# Designing a minibinder for a bacterial four-helix bundle protein

The target is a bacterial four-helix bundle protein.

Target sequence: MNQQELEDRLIYFAADIVNFIEMLPATTAGKHFAGQLVRSGTSPALNYGEARGAESRKDFIHKNKVVLKELRESLIALKIIKIVKLIYGDQFLLNKLLKESDELVSIFVATLKSLGGK

Starting binder sequence: NEIEAVEAEEFEVEDVIDDIDVAKTAIDNLKVAFEFFKEEKGGADEEAVEIAQNAIEENKALLEKLGEDYEDRAEYLAELEEIEAELKALQ

A model of the two together, with the target as the first chain:
């Protein structure tokens, strides 16, 4: 998968997150997770776009680490939303996002291992 | 060589800071979820308990990587222990 394909995938993930938070209830919990996810779920695409314009290998690695952090935070939030069954009705988008965030985390872990030399 | 060593050390500190931020996010999310769970569900089912306990253990492991000298480590571990006690009270 090339960098453009990965960036596009992160953009679609962000779009799915934006649609998903509209399904959260207007409770204290729903507002909390919506606020957290709108930040952590959309920033990966932005930070990866910046990484593609990085000035150095170190800057590229740093920006990829930020992407990984935000994806891990998104995955954690989605898992907890599932635990408390915060989504009423159709679970398709939640399950799609759980799968996609897990896969994206794995991709960025592998990418950073390849780049970090460990 | 000294520049490379400093840069490598900065990378390791950055990883530690990121692990802290992820653990803090998980702690905040668990606190919110358990308040909702108590108020709206009246108790925890077996699957929810298992998933919540696994999340607590994963975040304890992240914090334990910081070593005993990290200033906020003890505070965050205490918060996870409090959450774990709350989870047990729901069973």
């Amino acid at each position: 998968m090339n960098q453009q394909e990965l960036e596009d995938r992160l953009i679609y993930f962000a779009a799915d997150i934006v649609n998903f938070i509209e399904m959260l209830p207007a409770t204290t919990a729903g507002k909390h997770f919506a606020g957290q996810l709108v930040r952590s779920g959309t920033s990966p695409a932005l930070n990866y776009g910046e990484a593609r314009g990085a000035e150095s290998r170190k800057d590229f690695i740093h920006k990829n680490k930020v992407v990984l952090k935000e994806l891990r935070e998104s995955l954690i939030a989605l898992k907890i939303i599932k635990i408390v069954k915060l989504i009423y009705g159709d679970q398709f988008l939640l399950n799609k996002l759980l799968k996609e965030s897990d896969e994206l985390v794995s991709i960025f872990v592998a990418t950073l291992k390849s780049l970090g030399g460990k | 060589n000294e520049i490379e060593a400093v840069e490598a050390e900065e990378f390791e500190v950055e990883d530690v800071i990121d692990d802290i931020d992820v653990a803090k996010t998980a702690i905040d999310n668990l606190k919110v979820a358990f308040e909702f769970f108590k108020e709206e569900k009246g108790g925890a089912d077996e699957e929810a308990v298992e998933i919540a306990q696994n999340a607590i253990e994963e975040n304890k492991a992240l914090l334990e990587k910081l070593g005993e000298d990290y200033e906020d480590r003890a505070e965050y571990l205490a918060e996870l222990e409090e959450i774990e006690a709350e989870l047990k009270a729901l069973q």

All structures and effects on binding described here are computed predictions, not laboratory measurements.

## 1. A33→Y

What does tyrosine do in place of A33, on the binder's first helix?

Prediction: Computed binding goes down. The alanine only grazes target I80 and V84. The variant cannot be placed reliably, so contacts offer no explanation. The starting design remains the baseline.

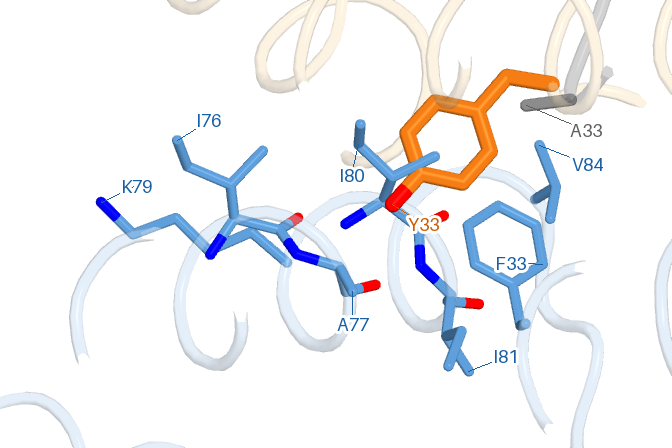
A33→Y overlaid on the earlier pose near target I80 and V84, with the old side chain gray, the new one orange and target residues blue. Here and below, any dashes link polar atoms that lie close in one sampled model; a bond that most other predictions lack is treated as absent in the text.

## 2. D69→R

Does reversing the charge of binder loop residue D69 matter?

Prediction: The calculation favors it. Neither side chain keeps a contact with the target, and contacts with target I83, V84 and K85 are lost elsewhere, leaving the gain unexplained. R69 joins the baseline.

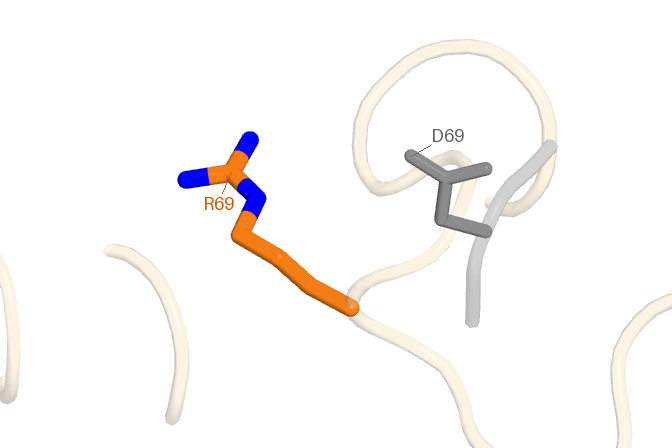
D69→R, with the old binder overlaid on the new pose and no target residue nearby.

## 3. F36→Q

Can polar glutamine replace the first helix's F36?

Prediction: The effect is strongly negative. The phenylalanine rests against target A29 and L86, and the variant has no dependable pose. This baseline may need that hydrophobic contact, and it keeps F36.

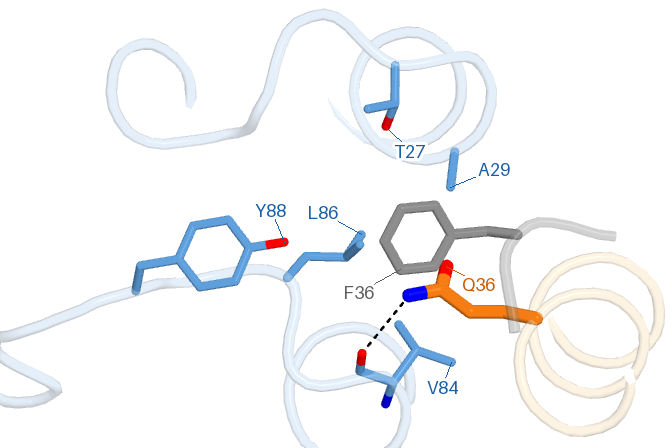
F36→Q beside target T27, A29, V84 and L86.

## 4. A26→N and A33→F

What if two first-helix alanines grow, one polar and one aromatic?

Prediction: Computed binding drops sharply, and the baseline stands. Binder A26 lies against target I76, and binder A33 against target V84. Without a reliable model of the new complex, neither substitution can be singled out.

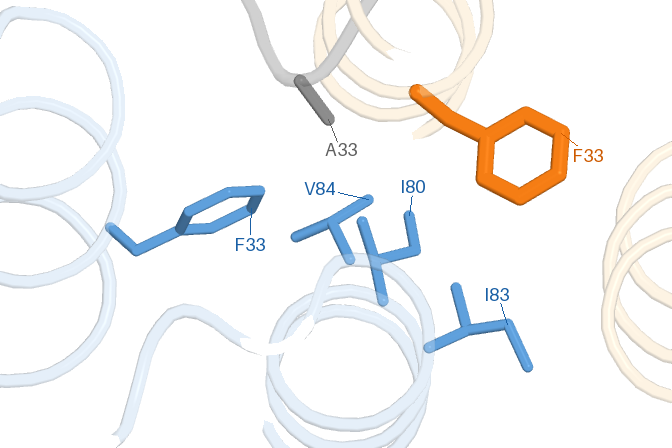
A33→F among target F33, I80, I83 and V84.

## 5. A33→M

How does flexible methionine fare at binder position 33?

Prediction: It is disfavored. Methionine meets target I80 rather than V84, while binder F36 loses target A29 and L86. The new contact may not repay the packing lost one turn away. The baseline keeps alanine.

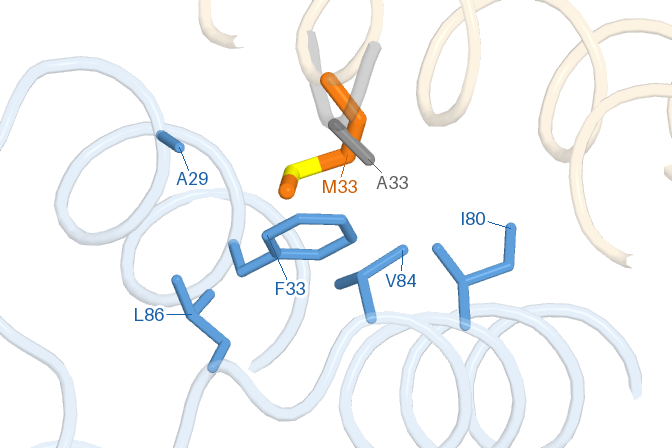
A33→M with target A29, I80, V84 and L86.

## 6. F11→H and I51→K

What follows when a hydrophobic residue on each of the first two helices turns polar?

Prediction: The pair is harmful to computed binding and is dropped. Binder F11 packs against target K58, I61 and K65, whereas histidine offers a hydrogen bond to K65. Binder residue 51 only brushes target I83 either way. Lost packing is a plausible cause, though neither substitution is tested alone.

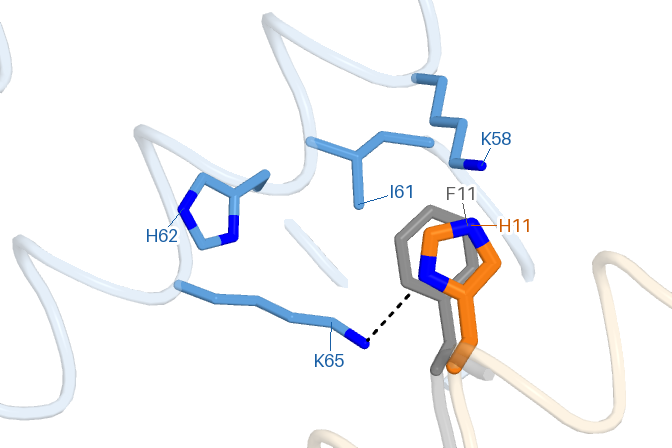
F11→H facing target K58, I61, H62 and K65.

## 7. N29→L

What happens when the first helix's N29 becomes leucine, similar in size but nonpolar?

Prediction: Computed binding goes up greatly. Asparagine hydrogen-bonds to target H32 and Q36 and touches target F33. Leucine gives up those bonds and nestles against target F33, Q36, A77 and I80. This largely hydrophobic patch probably suits a side chain that is easier to remove from water. L29 enters the baseline.

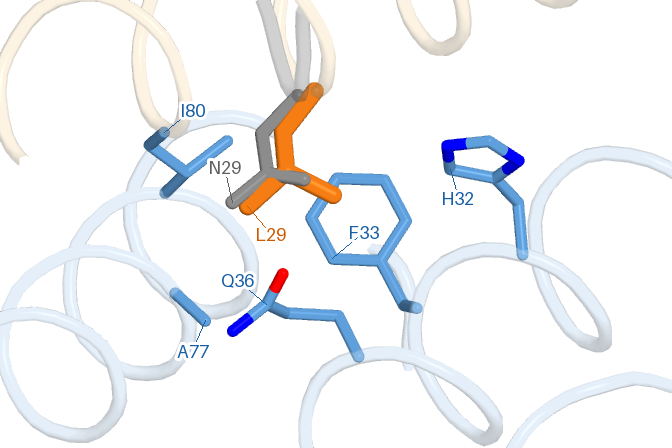
N29→L amid target H32, F33, Q36, A77 and I80.

## 8. A33→Y and F36→Q

How do the substitutions of variants 1 and 3 behave together on this baseline?

Prediction: The pair is helpful, and both are carried forward. Binder residue 33 trades contact with target F33 for V84. Binder residue 36, formerly resting on target A29, now hydrogen-bonds to target T27 and the backbone of T28 and A29. Glutamine may satisfy exposed backbone groups where that target helix begins.

Each substitution was disfavored alone on an earlier baseline, so the gain could depend on their pairing, on binder L29, or on both.

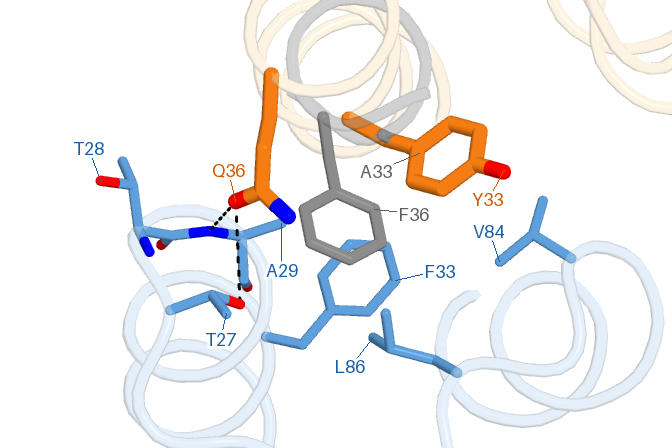
A33→Y and F36→Q near target T27, T28, A29 and V84.

## 9. T25→K and A26→Y

What do larger side chains do midway along the first helix?

Prediction: The calculation strongly disfavors them, leaving the baseline unchanged. Binder T25 touches target Q36 and E73, while lysine retains only E73. Tyrosine presses on target I76 and I80, which alanine scarcely reaches. Contacts with target K58, I61 and H32 disappear as others form, suggesting that the bulk changes how the helix sits.

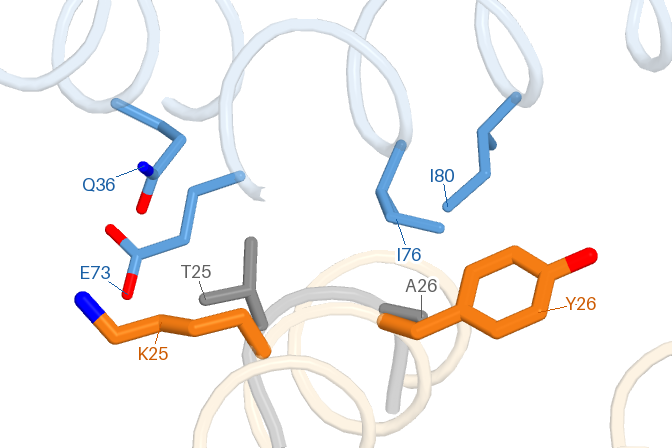
T25→K and A26→Y opposite target Q36, E73, I76 and I80.

## 10. E10→L and D19→N

What comes of neutralizing two acids on the first helix?

Prediction: Computed binding falls steeply. The salt bridges from binder E10 to target K58 and binder D19 to target R72 vanish, as does that from binder D15 to target K65. Poorer charge pairing with this basic surface is the likely cause. Both acids stay.

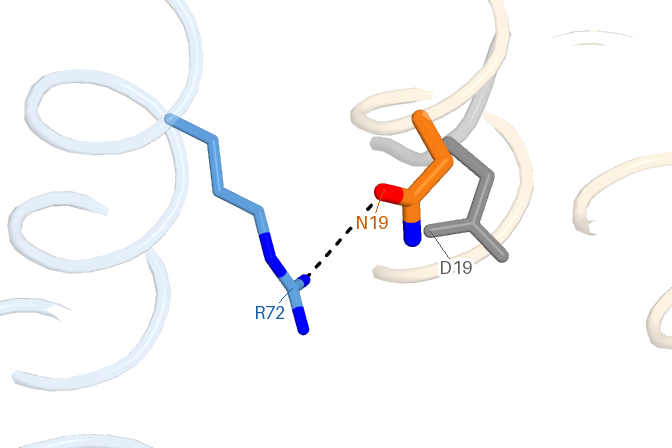
D19→N next to target R72.

## 11. D15→T

And if nearby binder D15 alone loses its charge?

Prediction: The substitution is harmless but brings no clear gain, so the baseline keeps D15. Its salt bridge to target K65 becomes a hydrogen bond from threonine. Binder D18 picks up a salt bridge to the same lysine, which may compensate.

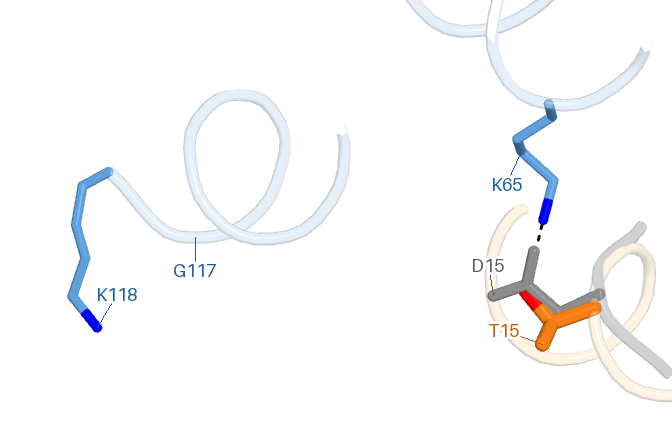
D15→T with target K65, G117 and K118.

## 12. L29→N and Q36→H

What if binder position 29 returns to asparagine while position 36 takes histidine?

Prediction: The effect is large and negative, and neither is kept. The binder shifts, abandoning the leucine's patch around target F33 and the glutamine's bonds around target T27. Asparagine instead hydrogen-bonds to target Y48, N64 and T111, and histidine to the backbone of target A54. The replaced pair probably helps hold the baseline pose.

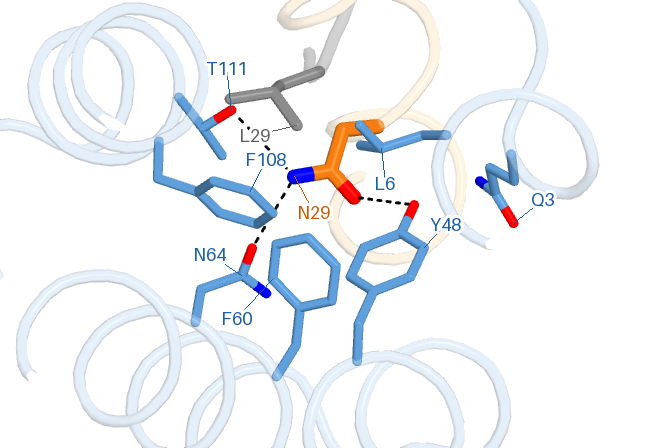
L29→N near target Y48, N64 and T111, with the old binder overlaid on the new pose.

## 13. F34→T

Does swapping the first helix's F34 for small, polar threonine make a difference?

Prediction: Computed binding goes up, and T34 joins the baseline. Neither residue consistently touches the target. Binder F11 gains a contact with target H62, but that distant change does not clearly explain the result.

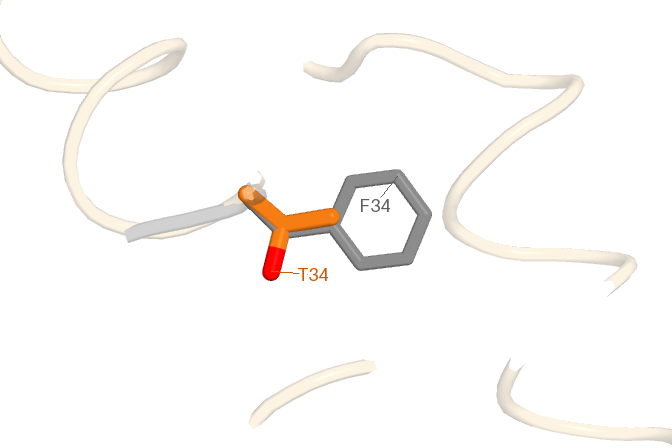
F34→T, with no target residue close enough to show.

## 14. D19→M

Can methionine stand in for binder D19?

Prediction: It is very harmful to computed binding, so D19 stays. Methionine lies against target R72 but cannot reproduce the salt bridge. New contacts elsewhere with target K65 and I76 do not rescue it. Together with variant 10, this suggests that the negative charge matters here.

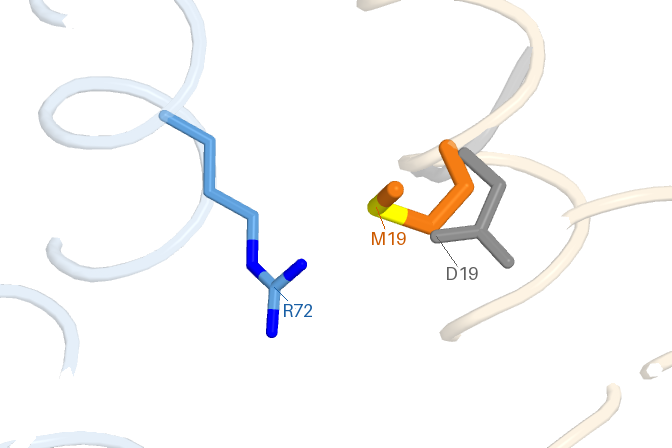
D19→M beside target R72.

## 15. D18→Y and D21→H

How do aromatic rings fare in place of two other first-helix acids?

Prediction: The effect is about neutral, and the baseline stands. Binder D18 touches target K69, and tyrosine extends that packing to target K65 and V66. Histidine loses binder D21's salt bridge to target K69, merely skimming it and target E73. Gain and loss may cancel.

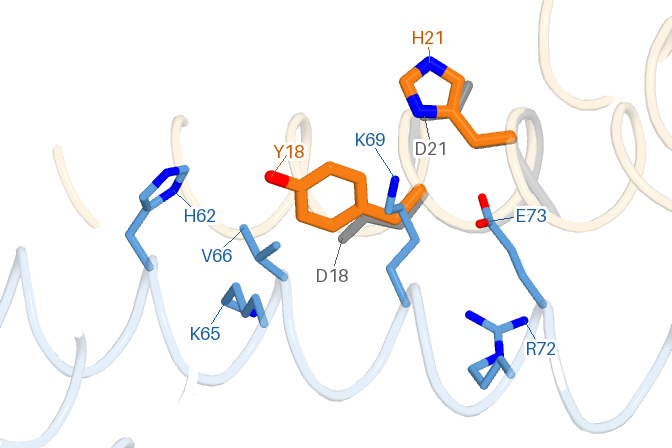
D18→Y and D21→H along target K65, V66, K69 and E73.

## 16. D18→E and V32→H

What do a longer acid and a polar ring do at these first-helix positions?

Prediction: Computed binding goes down, so neither is adopted. Glutamate loosens the contact with target K69. Binder V32 fits against target T28, A29 and H32, whereas histidine keeps only the last, adding a hydrogen bond to it. Reduced packing at either site could be responsible.

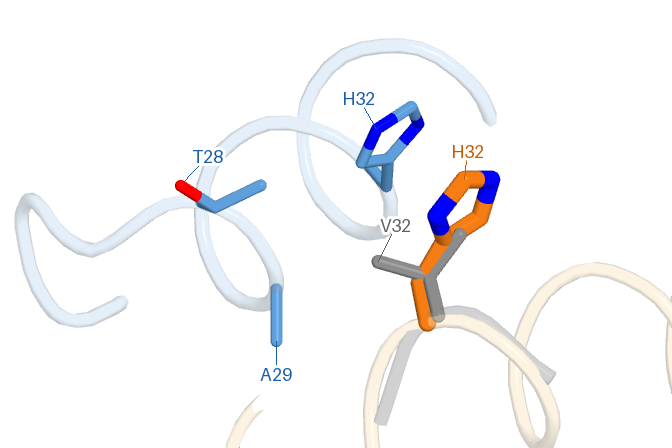
V32→H facing target T28, A29 and H32.

## 17. F11→Y and L30→R

What results from adding a hydroxyl and a positive charge to the first helix?

Prediction: The pair is heavily disfavored and is discarded. Binder F11 sits against target I61, H62 and K65, and binder L30 against target I80. Burying polar groups there may be costly, but the variant yields no trustworthy pose to show which substitution matters.

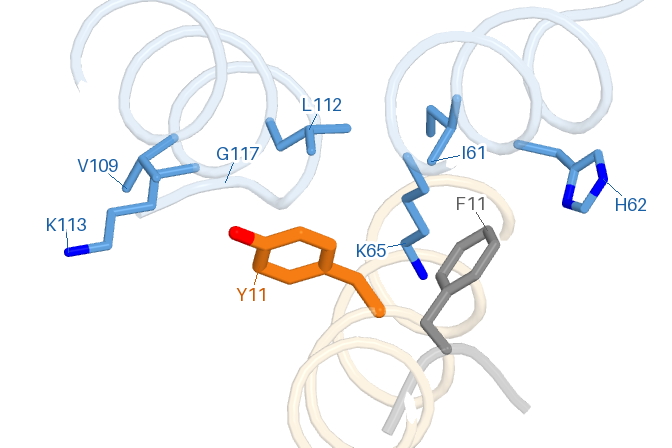
F11→Y near target I61, H62 and K65.

## The final design

Variant 13 is the best overall, with far better predicted binding than the start. It carries N29→L, A33→Y, F34→T, F36→Q and D69→R.

Final binder sequence: NEIEAVEAEEFEVEDVIDDIDVAKTAIDLLKVYTEQFKEEKGGADEEAVEIAQNAIEENKALLEKLGERYEDRAEYLAELEEIEAELKALQ

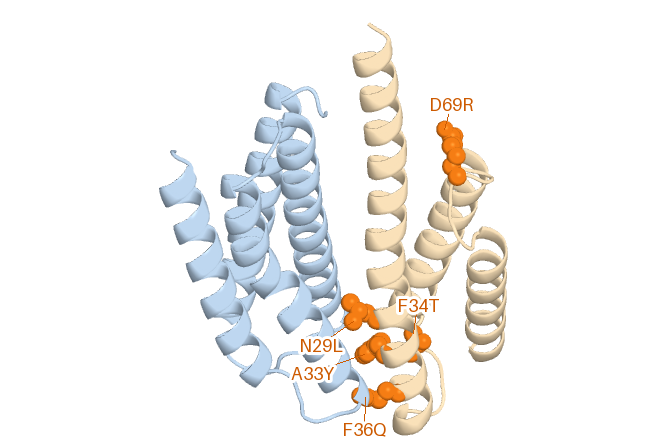
The final complex, with the target pale blue, the binder pale orange and substituted side chains as orange spheres.

## What this target wants from a binder

The predictions favor a long first helix that matches two kinds of surface. Toward target K58, K65, K69 and R72, they favor acids, most clearly binder D19. Binder E10, D15 and D21 also form salt bridges, though the last two appear replaceable when other contacts compensate. Binder F11 supplies aromatic packing among these charges.

Toward the patch around target F33, A77 and I80, they favor nonpolar side chains, above all binder L29, flanked by L30 and V32. With that leucine present, binder Y33 and Q36 are favored as a pair, reaching target V84 and L86 and the helix start at target T27 to A29. Binder T34 and R69 help computed binding without steady target contact.

The calculations argue against removing binder D19's charge, enlarging binder positions 25 and 26 together, or, less certainly, making positions 11, 29, 30 and 32 more polar, since most of that evidence comes from paired substitutions.